The target is a secretion system C-terminal sorting domain-containing protein from Flavobacteriaceae.

Target sequence: MKHLYLVLFFVFSTVVAFGQDAKNSSDIEGLKLYPNPVTSGKIYISTKKNAPKKILIFDVLGNKALETKLIGKELNLSNLDAGVYVIRVFEKDKVATRKLIIK

Starting nanobody, numbered sequentially along the chain: EVQLVESGGRLVRTGGSLRLSCAASGDTFGIFFMGWFRQAPGKEREVVADITTLGGTTWHADFVKGRFTISRDNAKNTVYLQMNSLKPEDTAVYYCAATRFGPDGRGYTHWGQGTQVTVSS

The predicted pose of the binder on its target:
Amino acid sequence: MKHLYLVLFFVFSTVVAFGQDAKNSSDIEGLKLYPNPVTSGKIYISTKKNAPKKILIFDVLGNKALETKLIGKELNLSNLDAGVYVIRVFEKDKVATRKLIIK
Amino acid sequence: EVQLVESGGRLVRTGGSLRLSCAASGDTFGIFFMGWFRQAPGKEREVVADITTLGGTTWHADFVKGRFTISRDNAKNTVYLQMNSLKPEDTAVYYCAATRFGPDGRGYTHWGQGTQVTVSS
């Protein structure tokens, strides 16, 4: 029954791969970044778990503008020029990516 | 629509080396990151490494500490993952990923089909 086995394996693998991709998003539940735009050189980052985070901020050219650990919620951004940035938040095994605007 | 096609996954011995490739095609406008995630059976998908598409700035997860290196061919919309000093713990399906921003400012990640890497003792 080699051919039946191969057909069942193919169908099963297709369904599993599709379902796993949909169920295994790497986003971070409850992520809030505020205020955005940033107006006073500070941003607050919260999540449902509020666990320790690693923060990366990139300019629009992809250069790293900031890398730090964040234990609380408040992140100082006063050393960054006004502009549009990309912020990445790592918490446990999850990563989230957001647009960040600094005025 | 962007399409991501991985290649290079295979069986290797502990301590061996392997290079994964991912070619991006279709609508690649606005992709900011390309990189690699992996998923072992029964575990959540985890980020391995990525690179910015313009500046070429790389990031690597701590668990690959100098063993894996991401790189990009700027002319081909292709990223590579050089995997050295492979361990059985690196056994997983490796997914190419590309991140683009939607109108709400969220980064949406597009996935390839995955390529199996198996490291035998």

Every structure and outcome here is a computer model's prediction, and none is a lab measurement.

## Mutant 1: G55A

What is the expected effect of G55A, in the binder's CDR2, on binding?

Result: It is expected to enhance binding greatly.

G55 makes a backbone hydrogen bond with target L61. Alanine keeps that bond and also rests against target G62 and N63, suggesting that its methyl group fills a little spare room. Elsewhere, binder W111 gains contact with target N24. This mutant becomes the reference, the design that later mutations are added to and compared with.

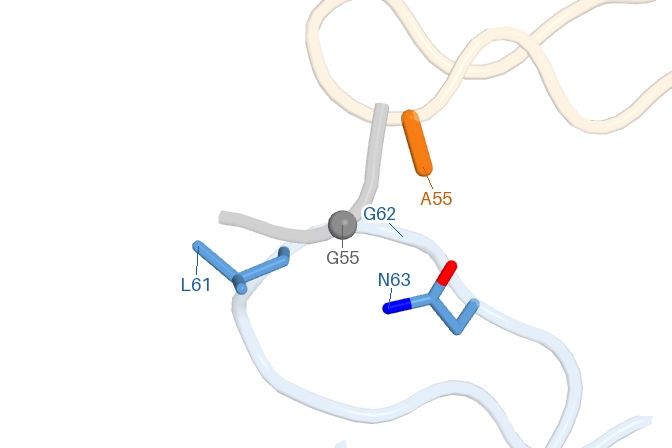
G55A beside target L61, G62 and N63, with the old side chain gray, the new one orange and target residues blue. Here and below, any dashes link polar atoms that lie close in one sampled model; some don't hold up in repeat predictions, and the text doesn't count them.

## Mutant 2: D50E

Does D50E, in CDR2, improve, impair or maintain binding?

Result: It likely maintains binding, with a prediction close to the reference's.

Both acids form a salt bridge with target R88. With the longer glutamate the pose shifts, separating binder F33 from target T97 and binder F101 from target K99, and breaking binder E44's salt bridge to target K94. Keeping the charge may matter more than exact reach. D50 stays.

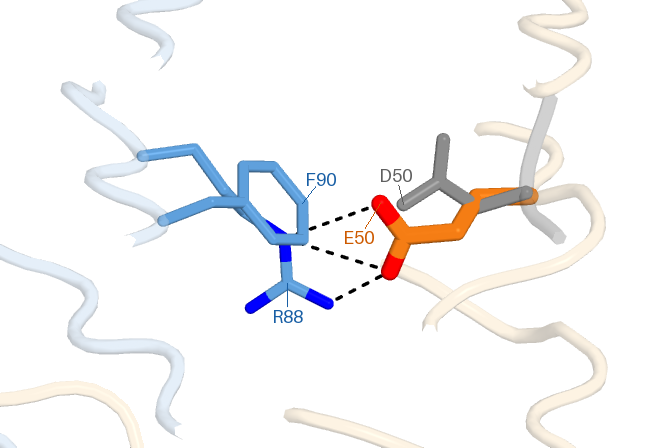
D50E beside target R88 and F90.

## Mutant 3: G105D

Would G105D, in CDR3, make binding weaker than the reference's, or stronger?

Result: Much weaker, the model predicts.

The backbone of G105 hydrogen bonds to that of target K99. Aspartate loses this bond and only grazes target T97 and R98, while binder T99 also leaves target T97. Such close backbone pairing may need glycine's small size or flexibility. G105 stays.

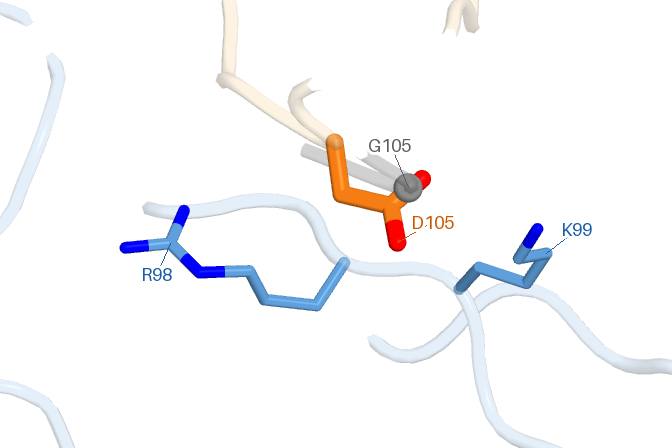
G105D beside target R98 and K99.

## Mutant 4: F101L

Were the binder to carry F101L in CDR3, how would it fare?

Result: It is predicted to fare better than the reference.

The phenylalanine lies against target V86, T97, R98 and K99. Leucine, still hydrophobic but smaller, reaches only R98 and K99, and binder W111 loses target N24. These reduced contacts don't explain the gain. The reference now carries G55A/F101L.

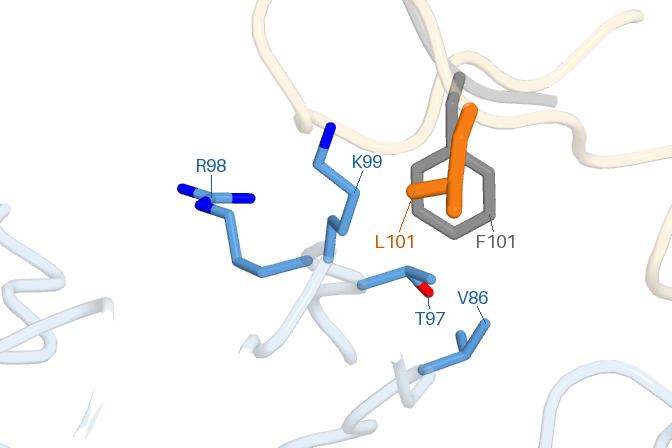
F101L with target V86, T97, R98 and K99.

## Mutant 5: R106E

Could R106E, in CDR3, boost binding?

Result: No, it is predicted to reduce binding sharply.

R106 forms a salt bridge with target D27 and leans on target R98 despite their like charges. Glutamate still touches R98 but loses the bridge, and may be repelled by D27. Binder L101 gains target V86, but binder F33, F37 and V47 lose target V86, V95 and F90, respectively. R106 stays.

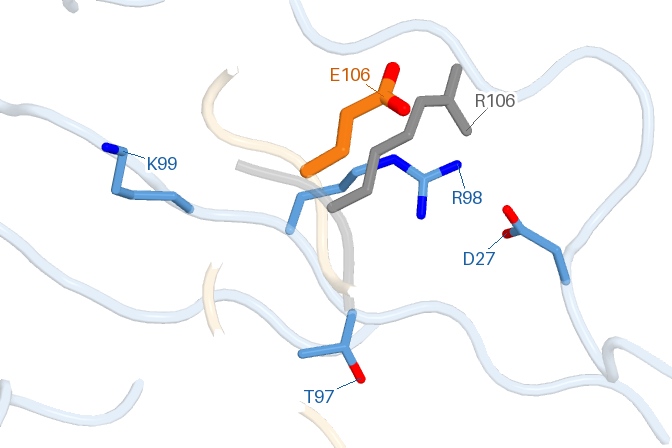
R106E with target D27, T97, R98 and K99.

## Mutant 6: D50Y

How would you characterise the effect of D50Y, in CDR2?

Result: Very unfavourable: predicted binding suffers badly.

A bulky, neutral ring replaces the acid that pairs with target R88. The model cannot place this mutant reliably, so its contacts are unknown. Losing the salt bridge and crowding the site are both plausible causes, given that glutamate is tolerated. D50 stays.

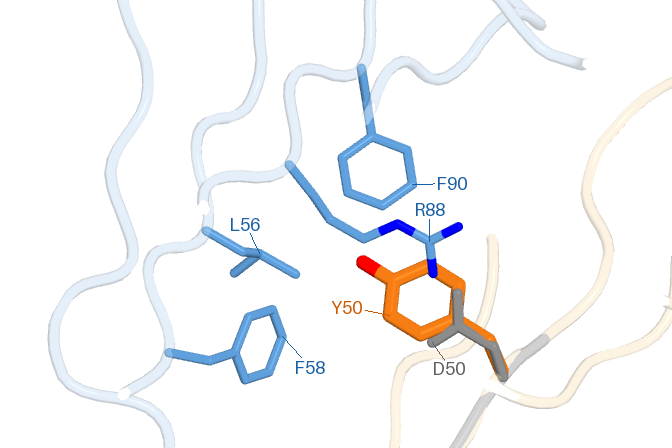
D50Y laid onto the earlier design's pose, with target L56, F58, R88 and F90.

## Mutant 7: L54G

What should we expect L54G, in CDR2, to do to binding?

Result: It is expected to have little effect.

L54 sits against target L61, which glycine hardly reaches. A contact between two leucines looks useful, but this one appears to contribute little. The reference keeps L54.

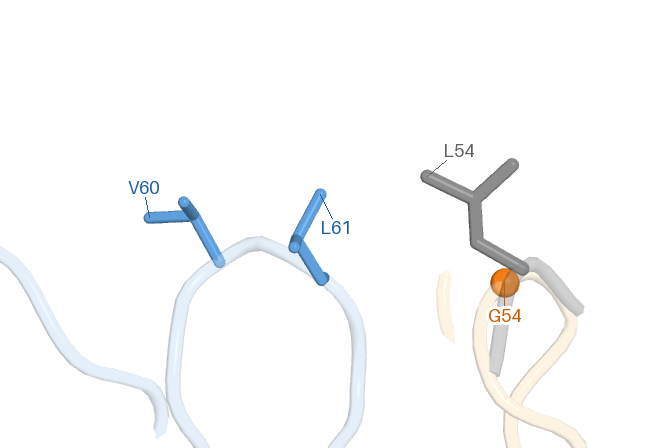
L54G beside target V60 and L61.

## Mutant 8: R106G

Is R106G, in CDR3, likely to improve, impair or maintain binding?

Result: It is predicted to impair binding severely.

Removing the arginine side chain removes both the salt bridge to target D27 and the contact with target R98. Glycine makes a backbone hydrogen bond with target T97, apparently too little to compensate. Binder L101 trades target R98 for V86, while binder F33 and V47 lose target V86 and F90, respectively. R106 stays.

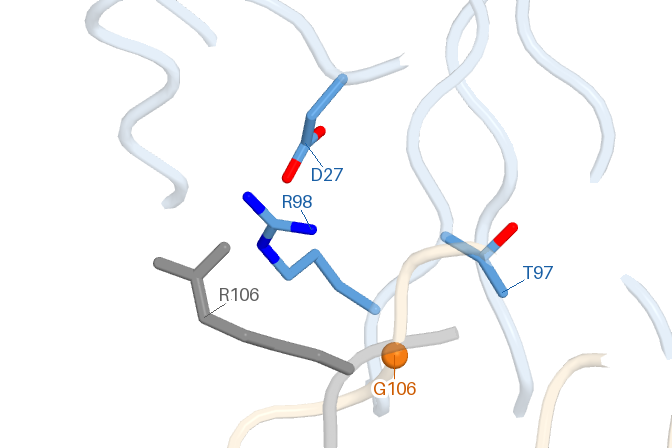
R106G with target D27, T97 and R98.

## Mutant 9: G105D

With L101 now nearby in CDR3, would a G105D mutant bind more weakly than the reference, or more strongly?

Result: Far more weakly, according to the prediction.

The backbone bond to target K99 disappears again, and aspartate finds no lasting contact. Binder G102 picks up a hydrogen bond to K99, but binder F33, V47 and T99 lose target V86, F90 and T97, respectively. The penalty holds with either residue at binder position 101, and G105 stays.

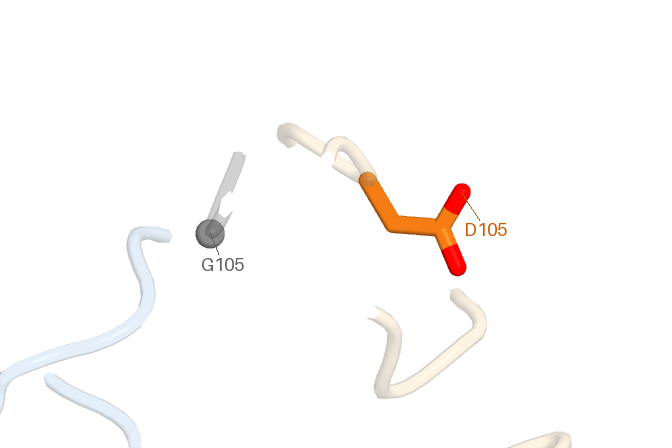
G105D, with the old binder laid onto the new pose and no target residue close enough to draw.

## Mutant 10: F33L

How would a binder carrying F33L, in CDR1, fare against the target?

Result: Worse than the reference, in the model's estimate.

F33 spans target F58, V86, R88 and T97, all on strands. Leucine retains only R88, and neighbouring binder F32 loses target V60. The broad ring seems to cover this surface in a way a smaller hydrophobic group cannot. F33 stays.

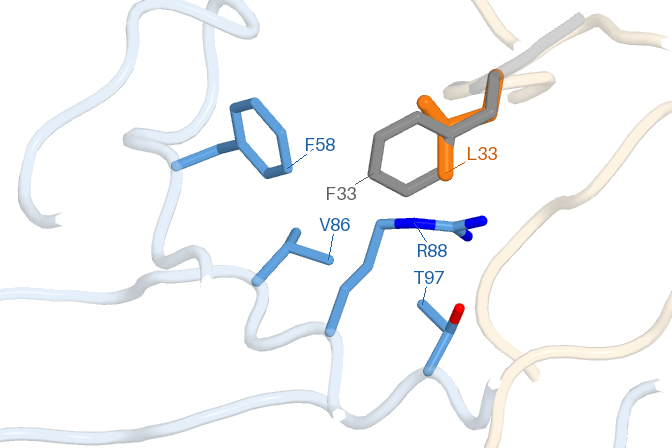
F33L with target F58, V86, R88 and T97.

## Mutant 11: L54A

Could L54A, in CDR2, strengthen the binder's hold?

Result: No, predicted binding stays about level.

Alanine only brushes target L61, where leucine makes fuller contact. Together with the glycine result, this suggests that position 54 doesn't need a large side chain. The reference is unchanged.

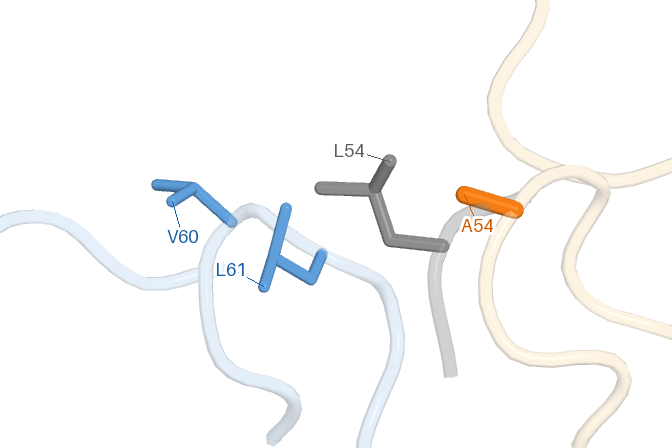
L54A beside target V60 and L61.

## Mutant 12: G105E

Is G105E, in CDR3, favourable, unfavourable or neutral?

Result: Strongly unfavourable: computed binding drops steeply.

Glutamate gives up glycine's backbone bond to target K99 and scarcely meets target T97. Binder L101 swaps target R98 for V86, and binder F33 and V47 lose target V86 and F90, respectively. Side chains may fit poorly here, though aspartate and glutamate alone cannot separate size from charge. G105 stays.

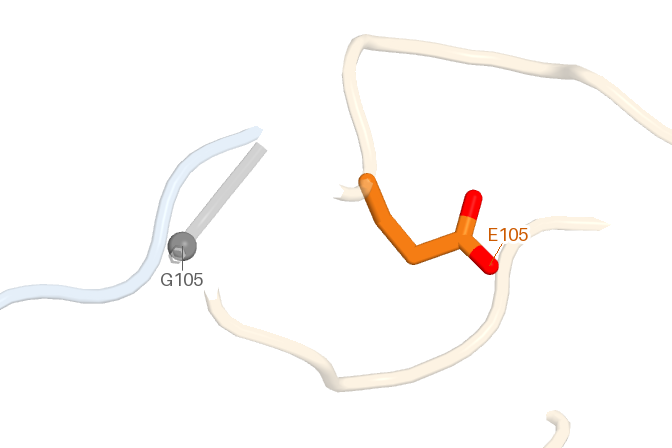
G105E, with the old binder laid onto the new pose and no target residue near enough to show.

## Mutant 13: R106K

What effect is R106K, in CDR3, expected to have?

Result: Binding is expected to remain about the same.

Lysine keeps the contact with target R98 but does not reproduce arginine's salt bridge to target D27. Since glutamate and glycine both cost so much, a long, positive side chain may matter more than that particular bridge. The reference keeps R106.

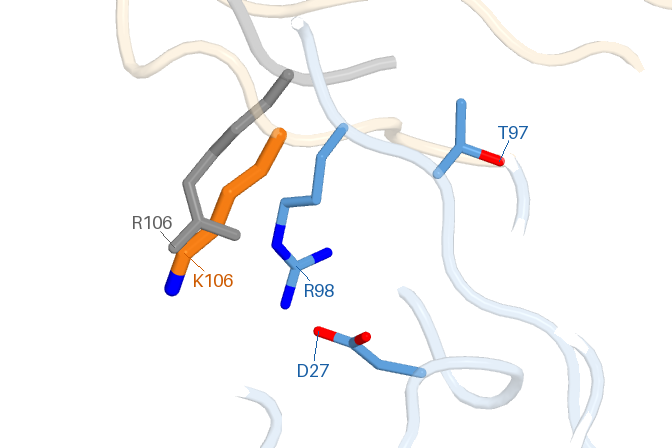
R106K with target D27, T97 and R98.

## Mutant 14: Y108E

Would you estimate that Y108E, in CDR3, improves, impairs or maintains binding?

Result: It improves predicted binding.

Neither tyrosine nor glutamate touches the target consistently. Neighbouring binder T109 gains contact with target S26, so the effect may be indirect, but contacts at position 108 don't explain it. The reference now carries G55A/F101L/Y108E.

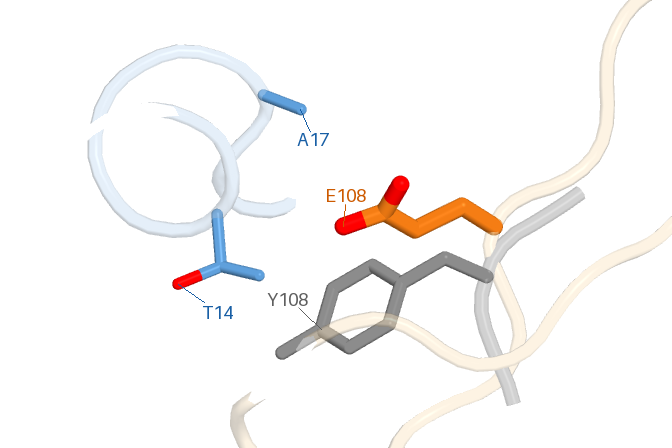
Y108E with target T14 and A17.

## Mutant 15: W59P

Were the binder to carry W59P in CDR2, how would it compare?

Result: It is predicted to do worse than the reference.

Tryptophan covers target L56 and F90, whereas proline holds no stable contact. The pose shifts: binder T52 loses its hydrogen bond and packing with target G62, and binder F33 leaves target T97. Binder V47 gains packing and a backbone bond with target D93, and binder D62 meets target L56. These apparently cannot replace the large ring, and proline may also strain the backbone. W59 stays.

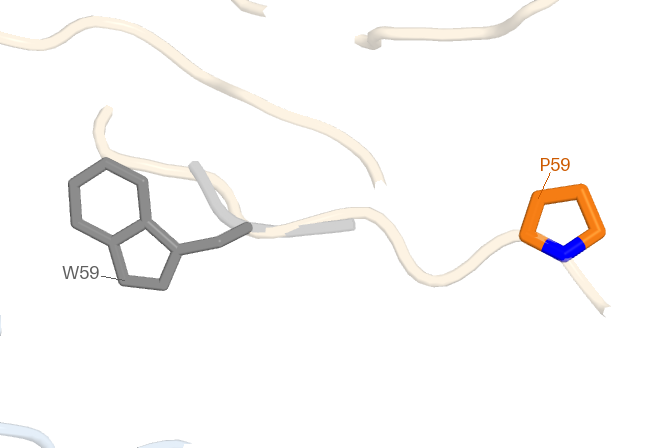
W59P, with the old binder laid onto the new pose and no target residue within drawing range.

## Mutant 16: E108R

Could reversing a CDR3 charge with E108R boost binding?

Result: No, modelled binding stays roughly level.

Arginine, like glutamate, has no persistent partner on the target. With opposite charges performing alike, the earlier gain probably owes more to removing tyrosine than to adding a negative charge. E108 stays.

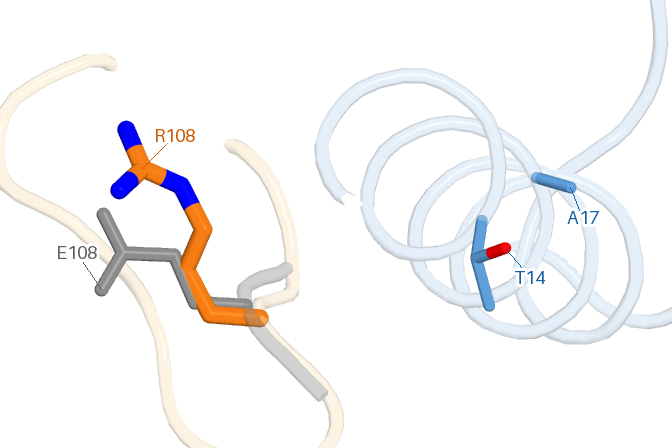
E108R with target T14 and A17.

## Mutant 17: F32I

Would F32I, in CDR1, leave binding weaker or stronger?

Result: Weaker than the reference's, by prediction.

F32 lies across target F58, V60, G62 and V86. Isoleucine reaches only V86, the pose shifts, and binder F33 loses target T97. As at position 33, a flat ring seems to suit this largely hydrophobic patch better than a branched chain. F32 stays.

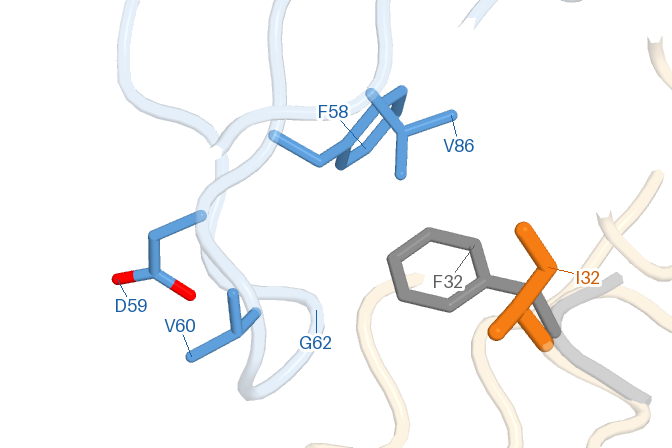
F32I with target F58, D59, V60, G62 and V86.

## What this target wants

The best design carries G55A/F101L/Y108E. It is predicted to bind far better than the start, and its interface is modelled with confidence.

Final sequence: EVQLVESGGRLVRTGGSLRLSCAASGDTFGIFFMGWFRQAPGKEREVVADITTLAGTTWHADFVKGRFTISRDNAKNTVYLQMNSLKPEDTAVYYCAATRLGPDGRGETHWGQGTQVTVSS

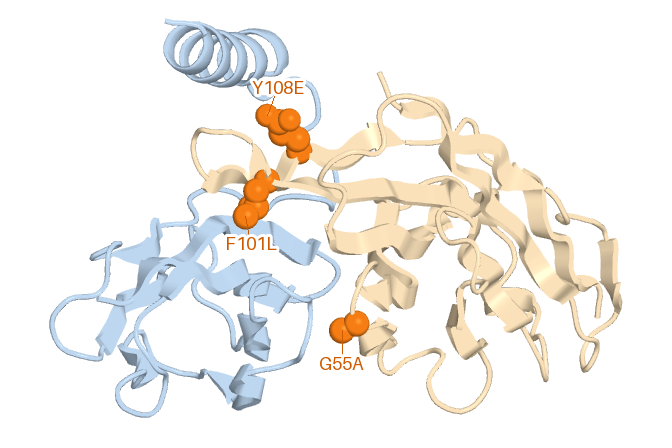
The final complex, with the target pale blue, the binder pale orange and side chains that differ from the start as orange spheres.

The predictions favour aromatic rings over the target's strands: binder F32 and F33 on the patch around target F58 and V86, and binder W59 on target L56 and F90. They also favour an acid at binder position 50, facing target R88, and arginine or lysine at 106, near target D27.

Where the backbones meet, small residues do best: alanine at binder position 55, beside target L61 to N63, and glycine at 105, against target K99. Leucine is preferred to phenylalanine at 101, and glutamate or arginine to tyrosine at 108, for reasons the contacts leave open. Position 54 tolerates trimming.

The changes to avoid, on these predictions, are above all an acid at 105, glutamate or glycine at 106, and tyrosine at 50. Swapping the rings at 32 and 33 for branched chains, or W59 for proline, carries a smaller but clear cost.